Shaping a nanobody against an Arc-like DNA binding domain

The target is an Arc-like DNA binding domain-containing protein from Pseudomonadaceae, possibly just one domain of it.

Target sequence: MTTATKRKPAVRKAAHEDEKFVVRFPKGLRPQIAEAAKQAHRSMNAEIIIRMGRTLELEDEVFRLQRVIDQLLAANDEPSRSTGRPVQEIHA

Starting nanobody: QVQLVETGGGLVQPGGSLRLSCTASGFTSTIFYGTWYRQAPGKQRELVAVIILRRGLTNYTDSVRGRFTISRDNTKNMVYLQMNSLKPEDTAVYYCNVGTNSSWGQGTQVTVSS

Modelled complex:
Amino acid sequence: MTTATKRKPAVRKAAHEDEKFVVRFPKGLRPQIAEAAKQAHRSMNAEIIIRMGRTLELEDEVFRLQRVIDQLLAANDEPSRSTGRPVQEIHA
Amino acid sequence: QVQLVETGGGLVQPGGSLRLSCTASGFTSTIFYGTWYRQAPGKQRELVAVIILRRGLTNYTDSVRGRFTISRDNTKNMVYLQMNSLKPEDTAVYYCNVGTNSSWGQGTQVTVSS
């Protein structure tokens, strides 16, 4: 990563410093993820990053929506006002 | 139905810079990641960069790492690609994709002529 051909103050090739971790897949999973990556025109590394990142974002959104549901249910505890449970708003 | 519009392409000399913009419209709620792809003549479309939108985490293909920067504006449903130190091999049509479906825009042509 570091080159010595011209001395430069920490030019942000260090912004390139990725964290590494070796993943051991159960038999059969690696080829399935590799095929998904191929279909999406990206490396297996990119495919994993996208799936993991998306999952974290989805979990945050589920937590937020659960809090909204809890607040709506508490506000809608008045018995005679509702014909059914409130319809959950879908955020796609 | 998400519609994508890429802008910012053009003709530039090697070493130059361009900034691409991707505007998503239509049903855009809860987009979780954004990507830029490119397709050079006679080649398959390839991923260039990805951003995980709320956390701001990024990743790049090796050939652009250190030269390109993907970013976003979550309040405007926009994803950007700042391209610096452009090379002739960066010549391609650039496409964005922002999340939950496979909709592609028209793309924006980037030509780096030497």
């Amino acid at each position: 990563m570091t080159t010595a051909t011209k001395r430069k103050p920490a030019v942000r090739k260090a912004a390139h410093e990725d964290e590494k971790f070796v993943v051991r897949f159960p038999k059969g999973l690696r080829p399935q993820i590799a095929e998904a990556a191929k279909q999406a025109h990206r490396s297996m590394n990119a495919e994993i990053i996208i799936r993991m990142g998306r999952t974290l974002e989805l979990e945050d959104e589920v937590f937020r929506l659960q809090r909204v549901i809890d607040q709506l249910l508490a506000a809608n505890d008045e018995p005679s006002r509702s014909t059914g449970r409130p319809v959950q708003e879908i955020h796609a | 139905q998400v519609q994508l519009v890429e802008t910012g392409g053009g003709l530039v000399q090697p070493g130059g810079s361009l900034r691409l913009s991707c505007t998503a419209s239509g049903f855009t709620s809860t987009i979780f990641y954004g990507t830029w792809y490119r397709q050079a003549p006679g080649k398959q479309r390839e991923l260039v960069a990805v951003i995980i939108l709320r956390r701001g985490l990024t990743n790049y293909t090796d050939s652009v790492r250190g030269r390109f920067t993907i970013s976003r504006d979550n309040t405007k449903n926009m994803v950007y690609l700042q391209m610096n130190s452009l090379k002739p091999e960066d010549t391609a049509v650039y496409y964005c994709n922002v999340g939950t479906n496979s909709s592609w825009g028209q793309g924006t042509q980037v030509t780096v002529s030497s």

The site is mostly helical. On the target it runs from a loop bearing His41 and Arg42, across hydrophobic Ile49 and Ile50, to acidic Glu57, Asp60 and Glu61. Each chain is numbered sequentially, without an antibody scheme. Each step mutates the parent, the best binder so far. However plausible they seem, all structures and binding effects here are computed, not measured.

What do Thr30Ser, Val50Thr and Thr100Asp together do to affinity? In the binder, Thr30 (CDR1) grazes target Glu61, Val50 (CDR2) rests on target Ile50, and Thr100 (CDR3) has no steady partner.

Prediction: Affinity increases, and this becomes the parent. Ser30 hydrogen-bonds to target Glu61, Thr50 keeps the old packing, and Asp100 forms a salt bridge with target Arg42. The new polar pairs probably help, though their shares cannot be separated.

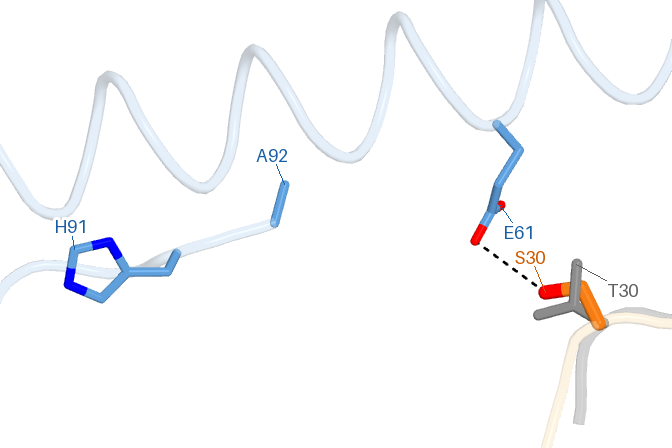
Thr30Ser beside target Glu61, His91 and Ala92, with the old side chain gray, the new one orange and target residues blue. These views use one predicted model apiece and draw its polar contacts as dashes; some don't hold up in repeat predictions, and the text doesn't count them.

Would Thr35Ile cost the binder its grip? This CDR1 threonine only brushes target Ile50.

Prediction: Yes, the grip loosens sharply, and no reliable pose emerges. So light a contact explains little; perhaps the larger side chain does not fit.

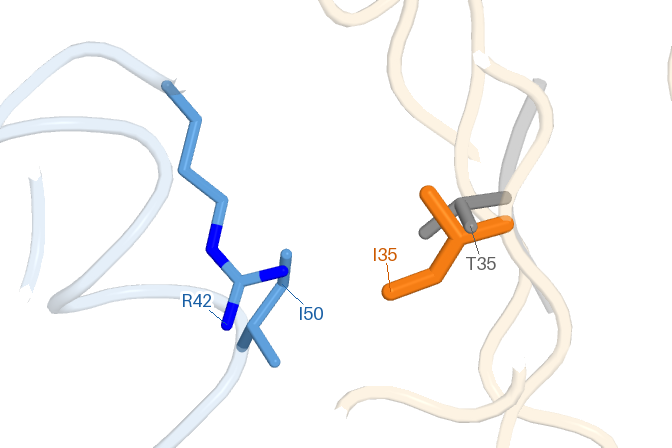
Thr35Ile with target Arg42 and Ile50.

Does Asp100Tyr weaken or strengthen the grip? The aspartate pairs with target Arg42.

Prediction: It weakens it greatly, leaving the pose uncertain. Tyrosine cannot make the salt bridge, but neither could the original threonine, so bulk may also count against it.

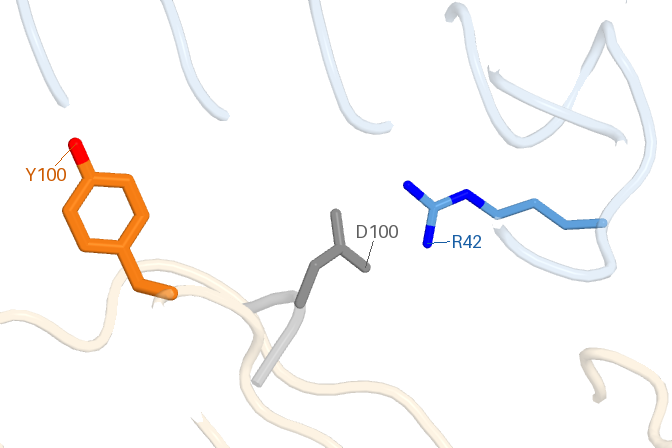
Asp100Tyr laid onto the parent's pose, near target Arg42.

How does Arg55Asn affect affinity? This CDR2 arginine lies against target Leu56, has a backbone hydrogen bond with target Glu57, and forms a salt bridge with target Asp60.

Prediction: Affinity falls steeply, with no dependable pose. Losing reach and positive charge beside an acidic patch is probably part of the reason.

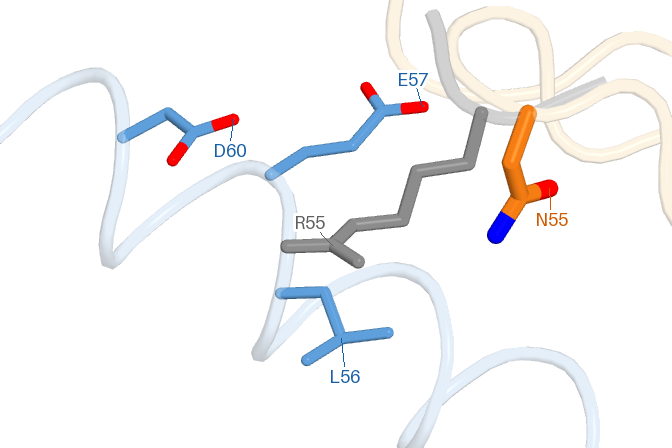
Arg55Asn with target Leu56, Glu57 and Asp60.

Would Arg55Tyr, Thr58Lys and Asp100Ser together loosen the grip? Binder Arg55 and Asp100 pair with target Asp60 and Arg42 respectively, while Thr58 in CDR2 makes no lasting contact.

Prediction: Yes, severely, and the binder cannot be placed with confidence. Removing two salt bridges is a plausible cause, but no single mutation can be blamed.

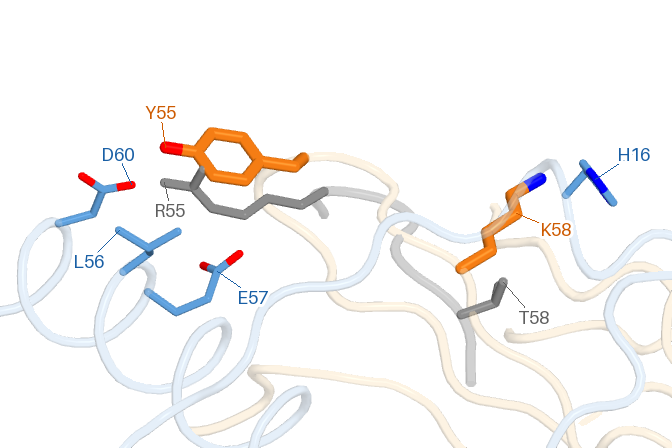
Arg55Tyr and Thr58Lys with target His16, Leu56, Glu57 and Asp60.

Is the grip weaker or stronger with Ile52Lys? This CDR2 isoleucine sits against target Gly53 and Glu57.

Prediction: Much weaker, without a trustworthy pose. Despite the nearby glutamate, lysine probably pays for burying its charge against a largely nonpolar helix face.

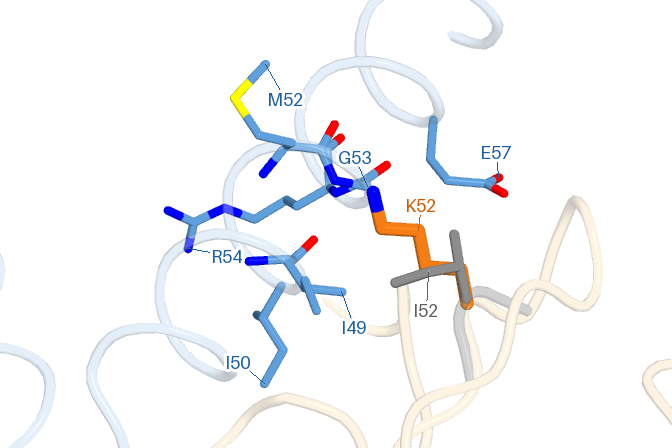
Ile52Lys laid onto the parent's pose, near target Ile49, Ile50, Gly53 and Glu57.

What does Ile52Phe do to affinity? It replaces the same isoleucine over target Gly53 and Glu57.

Prediction: Affinity increases, giving a new parent. Phe52 keeps both contacts and adds target Ile49 and Ile50. Glycine has no side chain, which probably leaves room for a broad ring to lie against the helix. Elsewhere, binder Arg45 and Arg54 gain packing on target His41 and Glu61 respectively, while binder Asn59 eases off target Ile49.

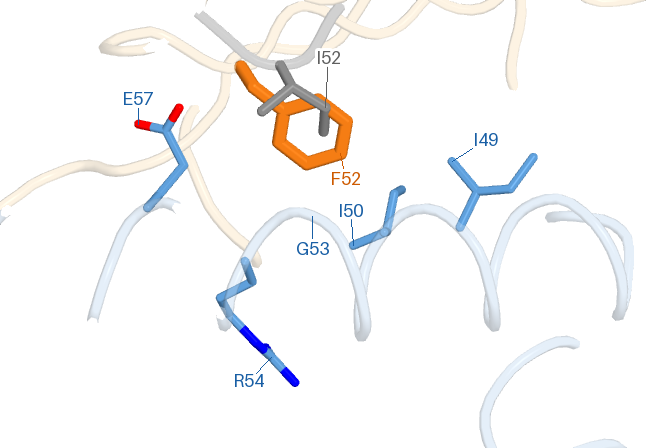
Ile52Phe with target Ile49, Ile50, Gly53 and Glu57.

Would the binder lose grip with Ser30Gln, Arg55Leu and Asn59Ile? Ser30 hydrogen-bonds to target Glu61, Arg55 pairs with target Asp60, and Asn59 in CDR2 skims target Ile49.

Prediction: Yes, by a wide margin. Gln30 finds no steady partner. Leu55 packs along target Gly53, Leu56 and Glu57, and binder Arg54 takes over the bridge to target Asp60. Ile59 covers target Ile49 and Ile50, but binder Phe52 loses the former. The added nonpolar contact apparently fails to repay these combined losses.

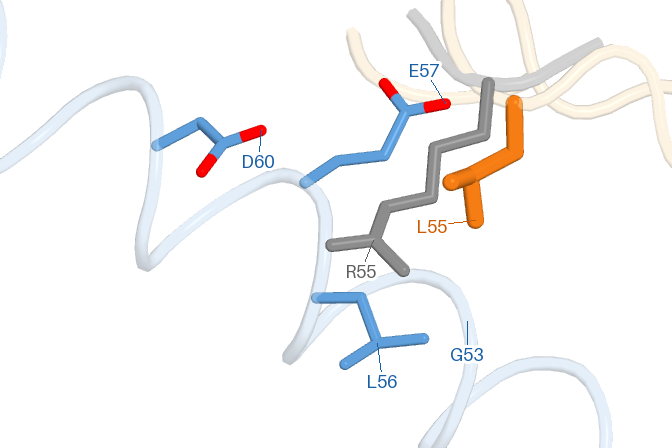
Arg55Leu with target Gly53, Leu56, Glu57 and Asp60.

Does Phe52Asp weaken or strengthen the hold? The ring spans target Ile49, Ile50, Gly53 and Glu57.

Prediction: It weakens it drastically, and the pose is in doubt. Aspartate likely forfeits the packing while bringing a negative charge close to target Glu57.

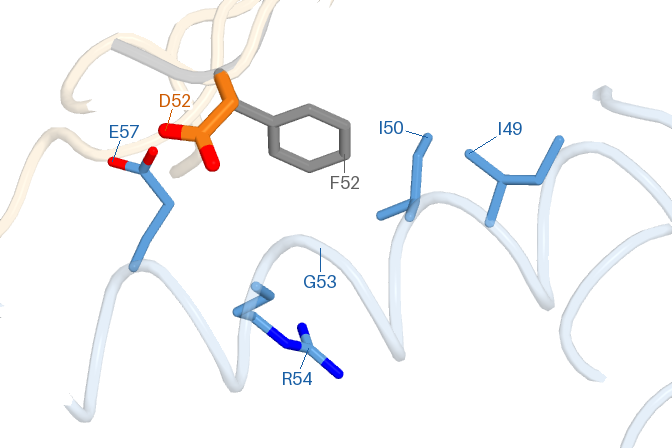
Phe52Asp laid onto the parent's pose, near target Ile49, Ile50, Gly53 and Glu57.

How does affinity respond to Tyr33Met, Leu53Met and Arg54Tyr? Binder Tyr33 (CDR1) rests on target Ile50 and Arg54. In CDR2, Leu53 grazes target Glu57, while the binder's own Arg54 contacts target Glu57, bridges to target Glu61 and sits near the like charge of target Arg64.

Prediction: Affinity drops heavily. Met33 retains only target Ile50, and Met53 gains a backbone hydrogen bond with target Glu57. Tyr54 lies along the acidic patch and hydrogen-bonds to target Glu61 in place of the salt bridge. Binder Asp100 also loses target Arg42. The lost charge pairs may matter, but the mutations are not separated.

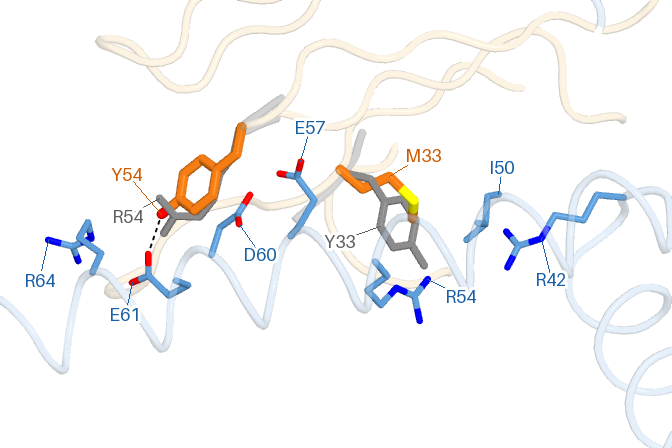
Arg54Tyr and Tyr33Met with target Ile50, Arg54, Glu57, Asp60 and Glu61.

Would Arg55Ser loosen the grip? The arginine engages target Leu56, Glu57 and Asp60.

Prediction: Yes, it loosens. Serine keeps the backbone hydrogen bond with target Glu57 and adds another bond to it, which seems not to replace the lost packing and salt bridge. Why it is better tolerated than asparagine was, the contacts do not say.

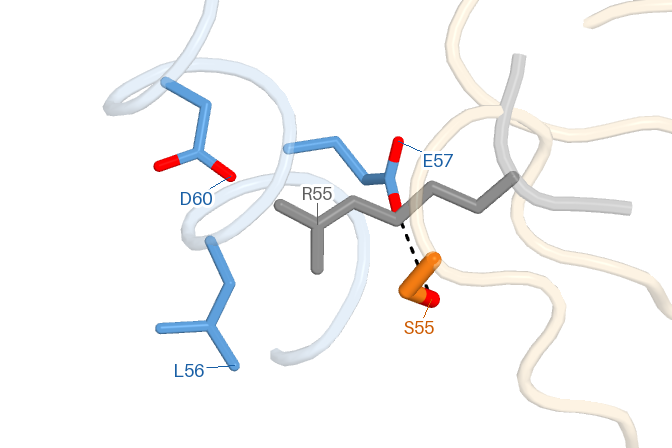
Arg55Ser with target Leu56, Glu57 and Asp60.

Does Tyr33Trp make the grip weaker or stronger? The tyrosine lies against target Ile50 and Arg54.

Prediction: Far weaker. Tryptophan keeps target Arg54 but trades target Ile50 for Leu58. Binder Asn59 regains target Ile49, yet binder Arg54 stops packing on target Glu61 and binder Asp100 loses its salt bridge. The larger ring may shift how the whole binder sits.

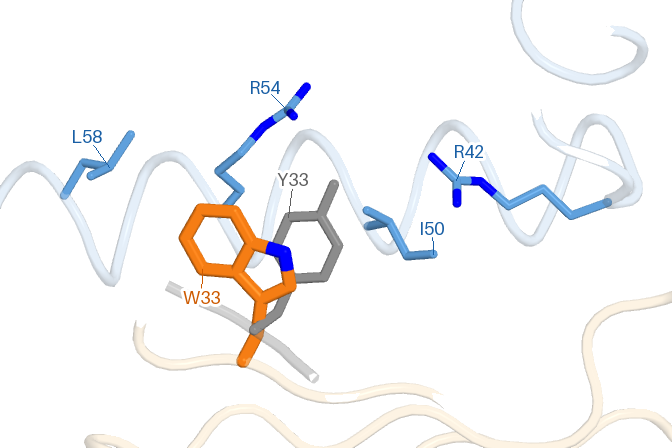
Tyr33Trp with target Arg42, Ile50, Arg54 and Leu58.

What is the effect of Gly99Asp on affinity? This CDR3 glycine has no steady contact with the target.

Prediction: Affinity increases, and the variant becomes the parent. Asp99 has no steady contact either, although binder Ser30 now packs against target Glu61. The contacts hardly explain the gain, which may be indirect, through the shape of the loop.

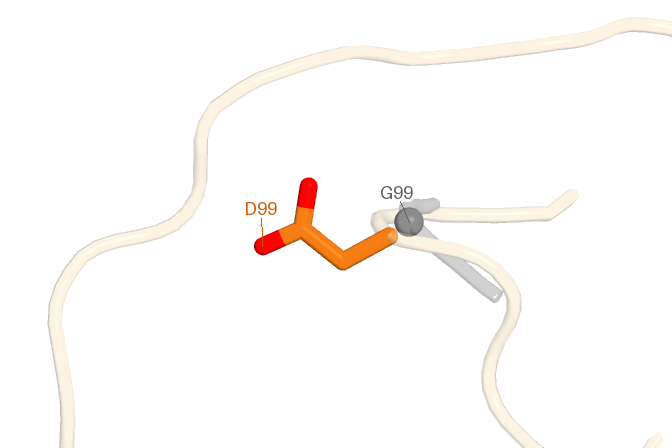
Gly99Asp, with no target residue close enough to be drawn.

With Asp99 in the binder, would Arg55Ser cost grip? The arginine still holds target Leu56, Glu57 and Asp60.

Prediction: Yes, the grip loosens again. Serine bonds only to target Glu57, binder Ser30 loses its new packing, and binder Arg54 lies near the like-charged target Arg64. The preference for arginine appears to carry over between parents.

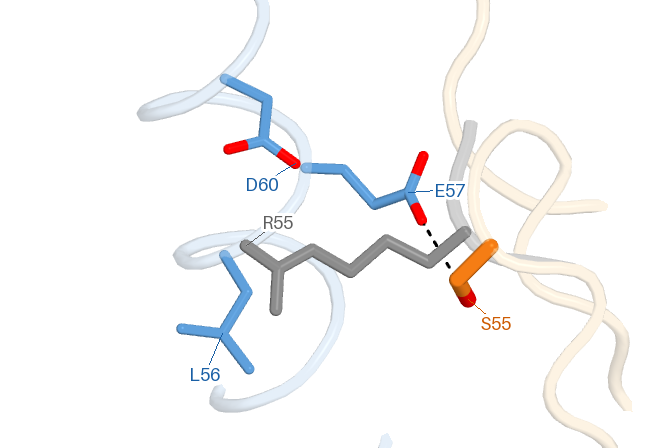
Arg55Ser with target Leu56, Glu57 and Asp60.

Do Phe32Leu, Tyr33Asp and Phe52Tyr weaken or strengthen the grip? Phe32 in CDR1 covers target Glu57, Leu58 and Glu61, Tyr33 meets target Ile50 and Arg54, and Phe52 spans the surface around target Gly53.

Prediction: They weaken it greatly. Leu32 loses target Glu61, and Asp33 bridges to target Arg54 but abandons target Ile50. Tyr52 keeps much of the packing and hydrogen-bonds to the backbone of target Ile49, while binder Arg54 loses a salt bridge to target Glu57. The new polar bonds may not make up for two lost rings, though no mutation is isolated.

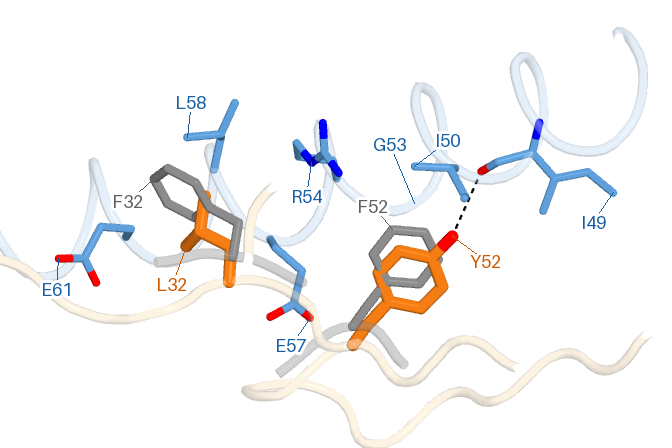
Phe52Tyr and Phe32Leu with target Ile49, Ile50, Gly53, Glu57, Leu58 and Glu61.

How does Phe52Leu alter affinity? The ring touches target Ile49, Ile50, Gly53 and Glu57.

Prediction: Affinity decreases sharply. Leucine reaches only target Gly53 and Glu57, as isoleucine did. Being hydrophobic is apparently not enough; the ring's reach to both target isoleucines seems to count.

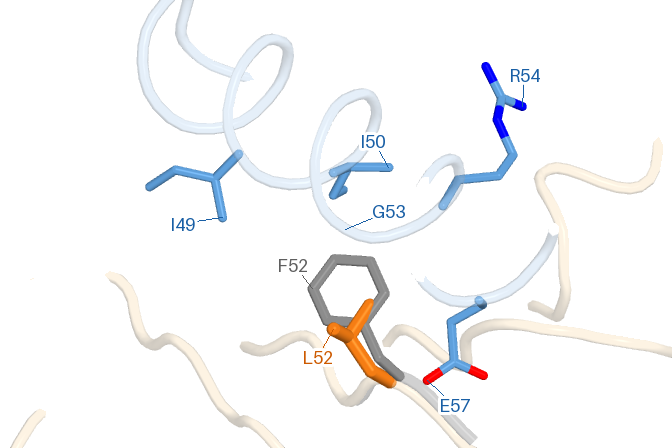
Phe52Leu with target Ile49, Ile50, Gly53 and Glu57.

Would the binder lose grip with Arg55Ala? The arginine's side chain meets target Leu56 and Asp60.

Prediction: Yes, it loosens. Only the backbone hydrogen bond with target Glu57 survives, and the neighboring changes match those of the latest serine variant. This again suggests that the long, charged side chain contributes.

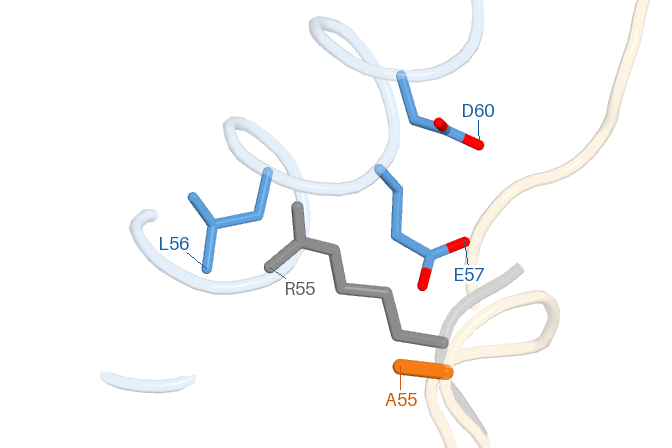
Arg55Ala with target Leu56, Glu57 and Asp60.

The best design overall carries Thr30Ser, Val50Thr, Ile52Phe, Gly99Asp and Thr100Asp. It is predicted to bind far better than the start, with a confidently modelled interface.

Final sequence: QVQLVETGGGLVQPGGSLRLSCTASGFTSSIFYGTWYRQAPGKQRELVATIFLRRGLTNYTDSVRGRFTISRDNTKNMVYLQMNSLKPEDTAVYYCNVDDNSSWGQGTQVTVSS

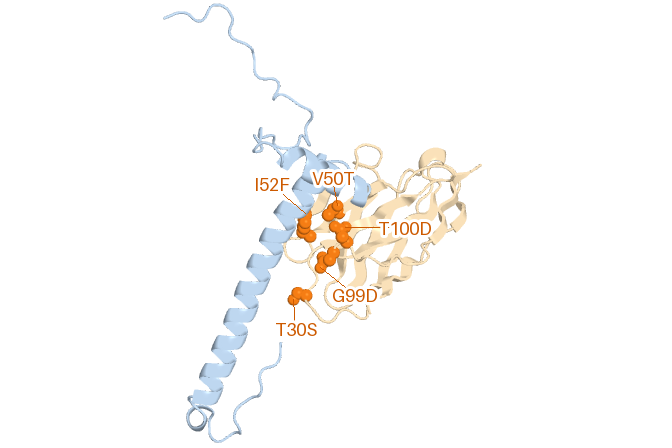
The final complex, target pale blue and binder pale orange, with side chains that differ from the start as orange spheres.

What, then, does this target want? The predictions favor phenylalanine at binder position 52, lying over target Gly53 and reaching target Ile49 and Ile50, with Tyr33 and probably Phe32 packing alongside. Around that center they favor complementary charges: binder Arg55 for target Asp60, Asp100 for target Arg42, and probably Arg54 for target Glu57 and Glu61. Binder Asp99 helps for unclear reasons, while Ser30 and Thr50 are supported only as part of a group. Framework Tyr37 and Leu47, never varied, hold the target's His41 loop.

The predictions disfavor a charged or smaller side chain at binder position 52, every replacement tried for Arg55, and extra bulk in the form of Trp33, Ile35 or Tyr100.